Mutants of a minibinder against a thioesterase family protein

The target is a thioesterase family protein from Gammaproteobacteria.

Target sequence: MFEFHIDPRFSETDALGHINNTVLPVWFEAARADLFRLVHPRLTRDDWPMILASIKVDFIDQIHLGGGVTIRTGIQKIGTKSFTVEQQAFQHDKLVARGEAVLVWFDYRQQTSQPIPEEVRLLLQPHLLENSPA

Starting binder sequence: SNRLTVVLFYSKSDDKYVLTVGVPSKMESAVSRLLNRLREKNGNILVYILRDADGYVWFIPIVPAKDKEGLRLLKEFAAFSKREFEKYKRQ

Computed backbone of the complex, before any changes:
């Protein structure tokens, strides 16, 4: 799994001093960067080979200002044309949120989904989580 | 952590060869030293390095497809990394 560290900001708090849950999709997106560099090292927009098909965010516990958040990113599942990213957010070593993101291998010029290339599949497989189906 | 990943491919969109070598973090120094020497020989080698939480380091050297020497050096790096991993496994 890749790790990403975030220091929550005062501007991200609600009126009760808790971090607004609406920031989590943005934090999870930022935390996917290392995985994306692994499968698309150039990070060029002109040939970006993926489209985000869906996300799911589970809000498990309150997130507080004044403590760093660590997001862990791995692979839950690898399909023929898509893969599911698993993300876990921790504050003070406690799981506070969980994310899923379905990425589809996609050709933007043809506007079609594509099978995941073999070389990409080989790069994703080492990051499969222990409880993930093949 | 006792896994090696070696993937070489041609990026048609970039017209470049991309090598990805994932090794146990304890091998980082030995593998990095060779890669640095290869980069001294060829200034066209661009490298990204990623570290994961599972004790692996990922080296991603990239060369233009027209740089045949650069591609040969990437293949040399891949072969070296495989040999070093076999030594690492047997310790």
């Amino acid at each position: 799994m890749f790790e990403f560290h975030i220091d929550p900001r005062f501007s991200e708090t609600d009126a009760l001093g808790h971090i607004n849950n609406t920031v989590l999709p943005v934090w999870f997106e930022a935390a996917r960067a290392d995985l994306f560099r692994l499968v698309h090292p150039r990070l060029t927009r002109d040939d970006w080979p993926m489209i985000l098909a869906s996300i799911k965010v589970d809000f498990i516990d309150q997130i507080h200002l004044g403590g760093g958040v660590t997001i862990r990113t791995g692979i839950q599942k690898i399909g023929t044309k898509s893969f599911t990213v698993e993300q876990q957010a921790f504050q003070h070593d406690k799981l506070v949120a969980r994310g899923e993101a379905v990425l589809v291998w996609f050709d933007y010029r043809q506007q079609t989904s594509q099978p995941i290339p073999e070389e990409v599949r080989l790069l994703l497989q080492p990051h499969l989580l222990e409880n993930s189906p093949a | 952590s006792n896994r090696l990943t070696v993937v070489l491919f041609y990026s048609k969109s970039d017209d470049k060869y991309v090598l990805t070598v994932g090794v146990p973090s304890k091998m980082e120094s030995a593998v990095s030293r060779l890669l640095n020497r290869l980069r001294e020989k060829n200034g066209n080698i661009l490298v990204y390095i990623l570290r994961d939480a599972d004790g692996y380091v990922w080296f991603i050297p990239i060369v233009p497809a027209k740089d045949k020497e650069g591609l040969r050096l990437l293949k040399e790096f891949a072969a070296f990394s495989k040999r070093e991993f076999e030594k690492y496994k047997r310790q």

All structures and effects on binding described here are computational predictions, not measurements.

The first mutant, V7L+D52P, is compared with the starting design as the reference. Binder V7, in the first strand, rests against target E119, L122 and L123, and binder D52, in a loop, touches target F2. The mutant complex is predicted to be looser than the reference, and it has no reliable binding geometry. Leucine may crowd the target helix, or proline may distort the loop, but the two effects cannot be separated.

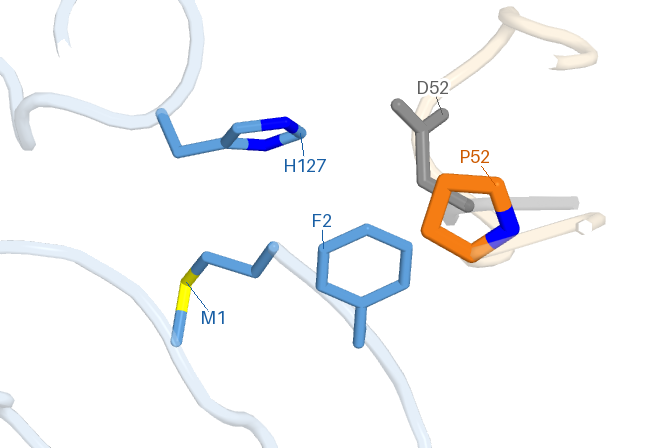
D52P superimposed on the reference pose near target M1, F2 and H127, with the old side chain in gray, the new one in orange and target residues in blue. In every panel, a dashed line is a polar contact in that particular model; the text goes by what most predictions agree on, which may be fewer bonds.

L50E replaces a leucine in the binder's third strand that contacts target F2, D34, R37 and L38. Relative to the reference, it weakens the modelled association. The binder cannot be placed with confidence, plausibly because glutamate gives up nonpolar contact and brings a negative charge close to target D34.

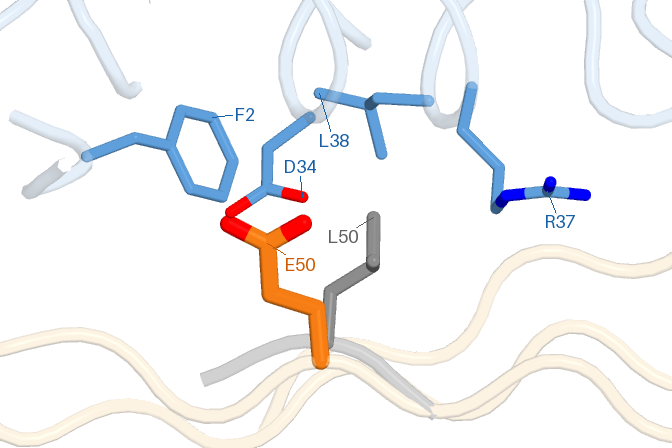
L50E superimposed on the reference pose, with target F2, D34, R37 and L38.

D14R reverses the charge of a binder loop residue that lies against target R42 and near the similarly charged target D47. Binding under D14R is predicted to be impaired, and no dependable arrangement emerges. Any relief of repulsion with target D47 may be outweighed by placing a positive charge beside target R42.

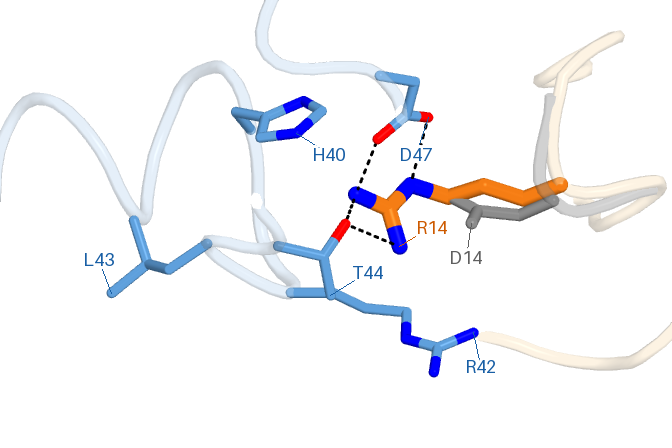
D14R with target H40, R42, L43, T44 and D47.

F9L+D52N alters binder F9, which meets target E119 from the first strand, and binder D52, next to target F2. The computed affinity turns out lower, and the new contacts are uncertain. Loss of the aromatic ring, loss of the loop's charge, or both could be responsible.

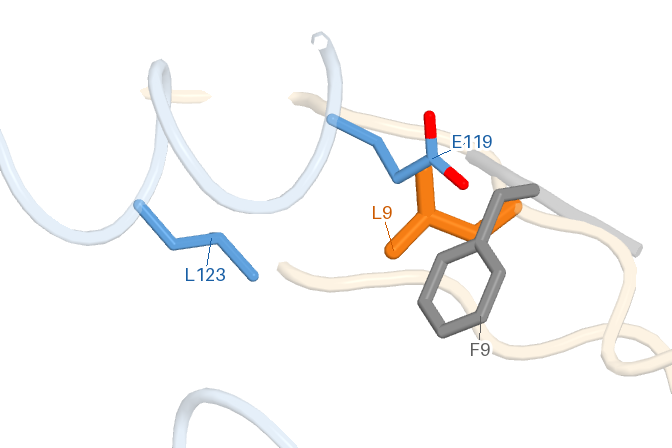
F9L overlaid on the reference pose, with target E119 and L123.

T5I+D14Y changes binder T5, which only grazes target L122, L123 and P126, and binder D14, beside target R42 and D47. For this pair, predicted binding gets worse, with no well-defined pose. Removing an acid near target R42 is a possible cause shared with D14R, although T5I may also contribute.

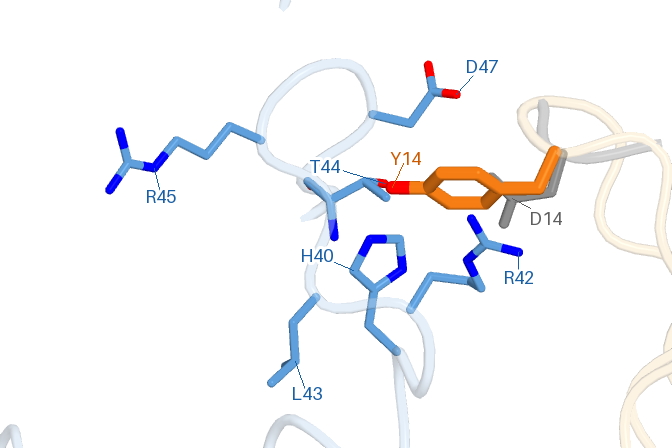
D14Y overlaid on the reference pose, with target residues including R42 and D47.

Y48W enlarges a ring in the binder's third strand that lies against target R37 and P41. The resulting complex is expected to be looser than the reference. Its geometry is unresolved, but the bulkier indole may fit this surface poorly.

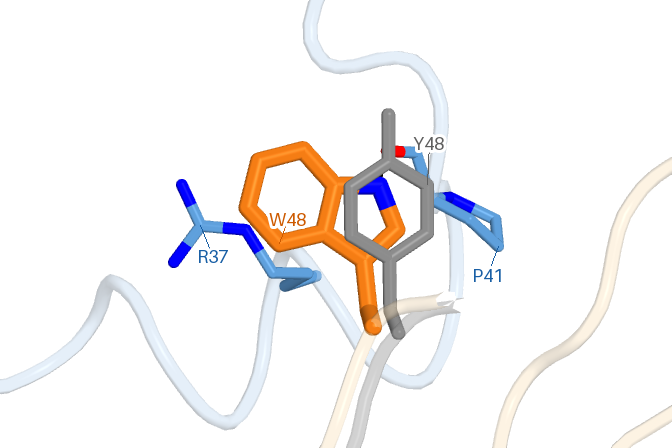
Y48W with target R37 and P41.

F9Y adds a hydroxyl to the binder ring that touches target E119. Relative to the reference, it strengthens the predicted association, and this mutant becomes the reference. Binder Y9 still touches target E119, so the contacts do not explain the gain. A more polar ring may simply be a better neighbor for a carboxylate.

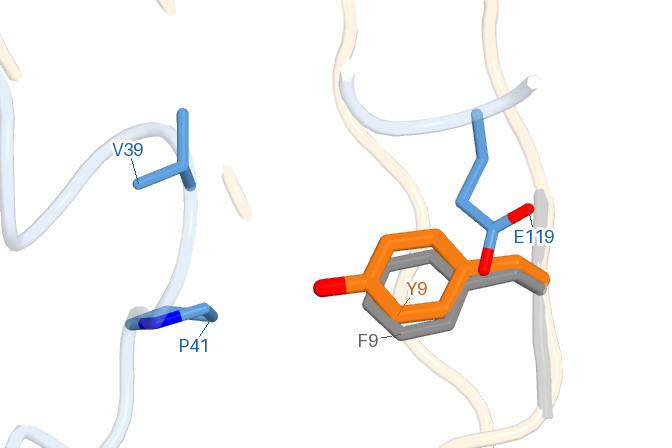
F9Y with target V39, P41 and E119.

V18Y+D54M changes binder V18, a second-strand residue in marginal contact with target P41, and binder D54, a loop residue hydrogen bonded to the backbone of target M1. Modelled binding is severely impaired, leaving no trustworthy pose. Methionine cannot reproduce the aspartate's hydrogen bond, and tyrosine may be too large for its site; either could account for the loss.

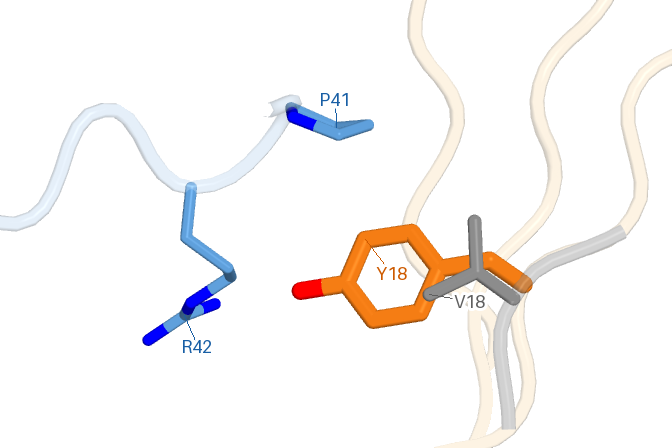
V18Y with target P41 and R42.

In A53S+W58Y, the original binder loop residue A53 touches target E3 and shares a backbone hydrogen bond with target M1, while binder W58, in the fourth strand, contacts target L38, P126 and H127. Predicted affinity turns out higher, and both mutations join F9Y in the reference. Binder S53 keeps the alanine's contacts and adds a second hydrogen bond to the target M1 backbone. Binder Y58 gives up target L38 and P126 but stays against target H127 and forms a hydrogen bond with it. Elsewhere, binder K16 gains contact with target R42, and binder I60 loses contact with target L38. The new hydrogen bonds may outweigh the lost packing, though this mutant alone cannot apportion the credit.

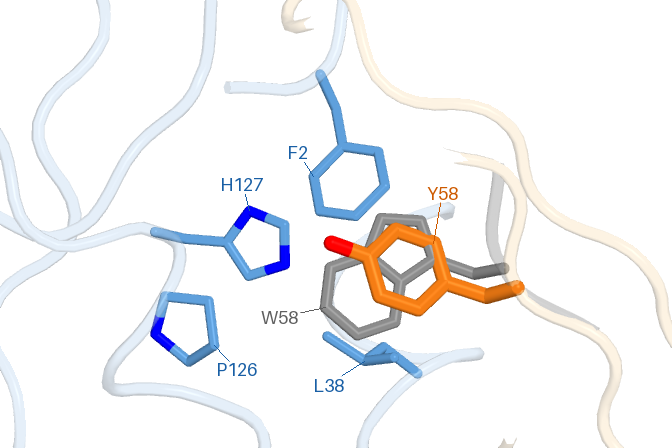
W58Y with target F2, L38, P126 and H127.

V7R puts a long, charged side chain where the binder's valine meets target E119, L122 and L123. Here, computed binding gets much worse, and the binder has no settled position. Although arginine could in principle pair with target E119, the two leucines probably favor a compact nonpolar partner, which would also fit the result for V7L+D52P.

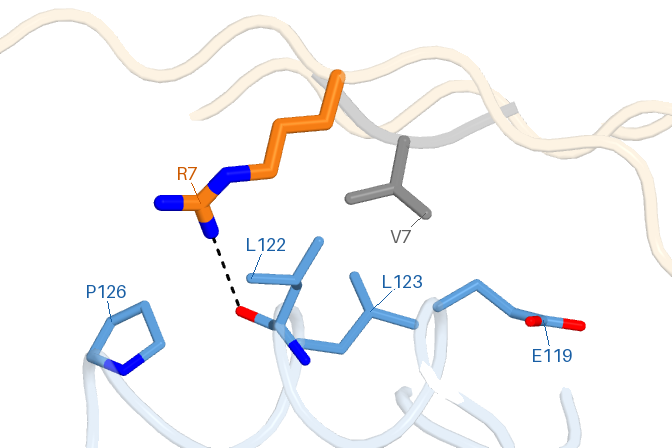
V7R with target E119, L122, L123 and P126.

Y58T removes the binder ring that touches and hydrogen bonds to target H127. The complex is predicted to be far looser than the reference, and its contacts cannot be assigned. Threonine retains a hydroxyl but is probably too short to span a gap that both tyrosine and tryptophan fill.

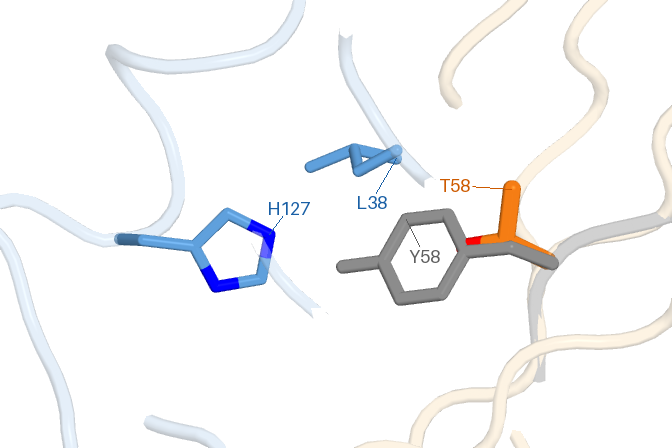
Y58T superimposed on the reference pose, with target L38 and H127.

L46E introduces an acid in the binder's third strand, where leucine makes no consistent contact with the target. Relative to the reference, it greatly strengthens the modelled association and is carried forward. Binder E46 forms a salt bridge with target R42, and binder I62 also comes to rest against that arginine. The gain likely comes from giving an unused position a charge complementary to its neighbor on the target.

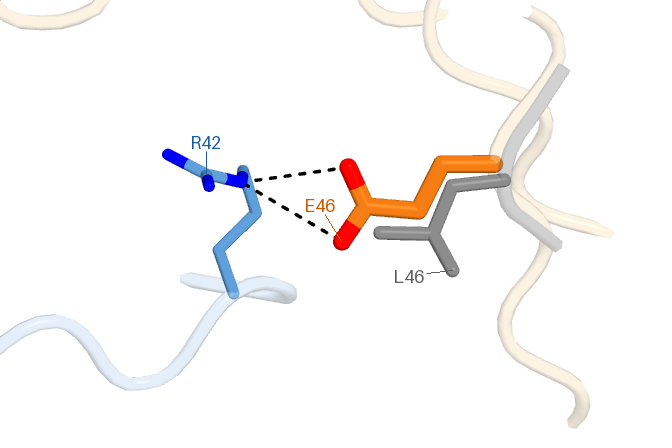
L46E with target R42.

R3S shortens a binder loop residue that leans on target P126. Binding under R3S is expected to be impaired. Serine makes no lasting target contact, while binder Y58 regains a hydrogen bond to target H127 that the current reference lacks. That bond apparently does not make up for the arginine's reach to the proline.

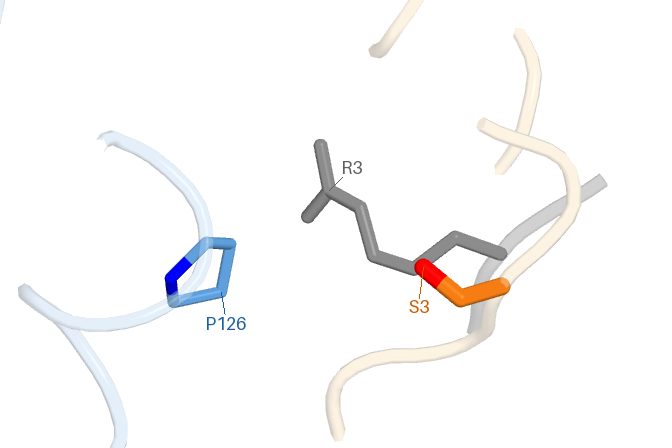
R3S with target P126.

E46S removes the binder carboxylate paired with target R42. The computed affinity turns out much lower. Binder S46 does not steadily engage the target, although binder D14 gains packing against target R42, and binder Y58 touches target L38 and hydrogen bonds to target H127. Since leucine and serine both fall well short of glutamate, the benefit probably lies in the salt bridge more than in removing a nonpolar side chain.

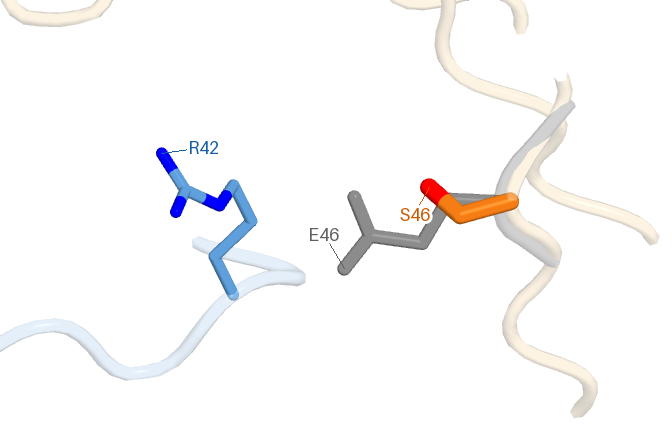
E46S with target R42.

D52W places a large aromatic group at the binder loop position adjoining target F2. With this mutation, predicted binding gets much worse, and no convincing pose remains. Tryptophan may crowd the site, or aspartate may help shape the loop; the latter would also fit the double mutants containing D52P and D52N.

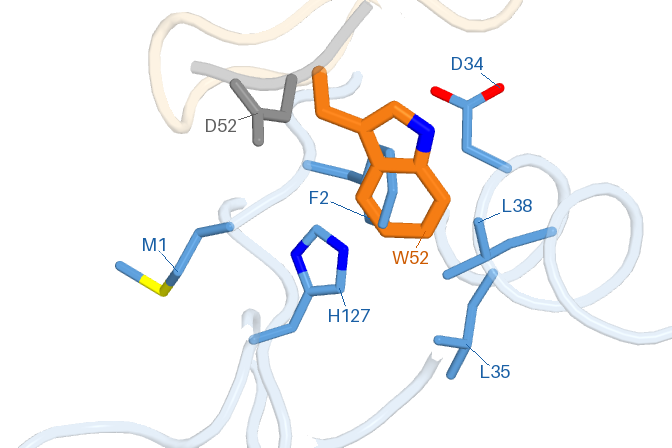
D52W overlaid on the reference pose, with target M1, F2, D34, L35, L38 and H127.

S53A restores alanine where the binder's serine touches target E3 and makes two hydrogen bonds to target M1. The complex is predicted to be about as tight as the reference, which keeps S53. Only the side-chain hydrogen bond disappears, suggesting that it adds little and that W58Y supplies most of the gain from A53S+W58Y.

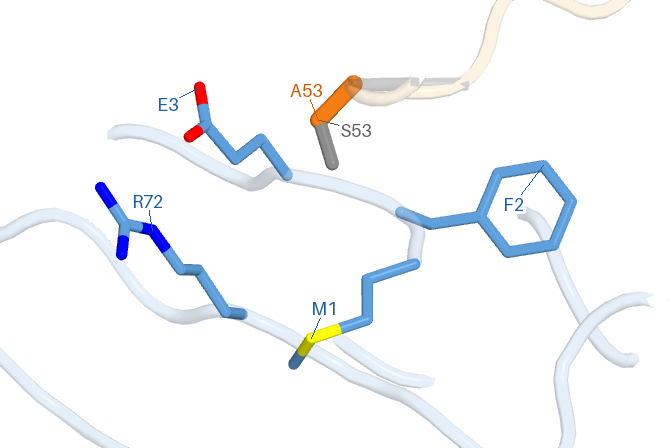
S53A with target M1, F2, E3 and R72.

The best design overall carries F9Y+L46E+A53S+W58Y. Its interface is modelled with confidence, and it is predicted to bind far better than the starting design.

Final binder sequence: SNRLTVVLYYSKSDDKYVLTVGVPSKMESAVSRLLNRLREKNGNIEVYILRDSDGYVYFIPIVPAKDKEGLRLLKEFAAFSKREFEKYKRQ

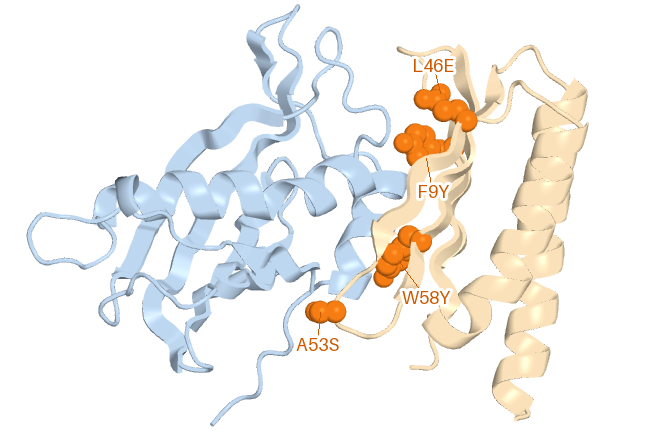
The final complex, with the target in pale blue, the binder in pale orange and side chains that differ from the start as orange spheres.

Against this target, the predictions favor acidic side chains around target R42. Binder E46 has the clearest support, and binder D14 also forms a salt bridge with that arginine in the final model. They favor nonpolar side chains of modest size against the target helices, with binder V7 on target E119 and L123, and binder L50 on target D34, R37 and L38. Tyrosine is the preferred residue among those tried at binder positions 9, 48 and 58, which face target E119, the R37 and P41 patch, and H127, respectively.

In the binder loops, the predictions support keeping the long R3 against target P126 and the small, acidic D52 against target F2. Less certainly, they support binder D54 at the target M1 backbone, while binder position 53 accepts alanine or serine. The changes they disfavor in the binder are charge at position 7 or 50, a positive residue at 14, tryptophan at 48 or 52, and a short side chain at 3, 46 or 58.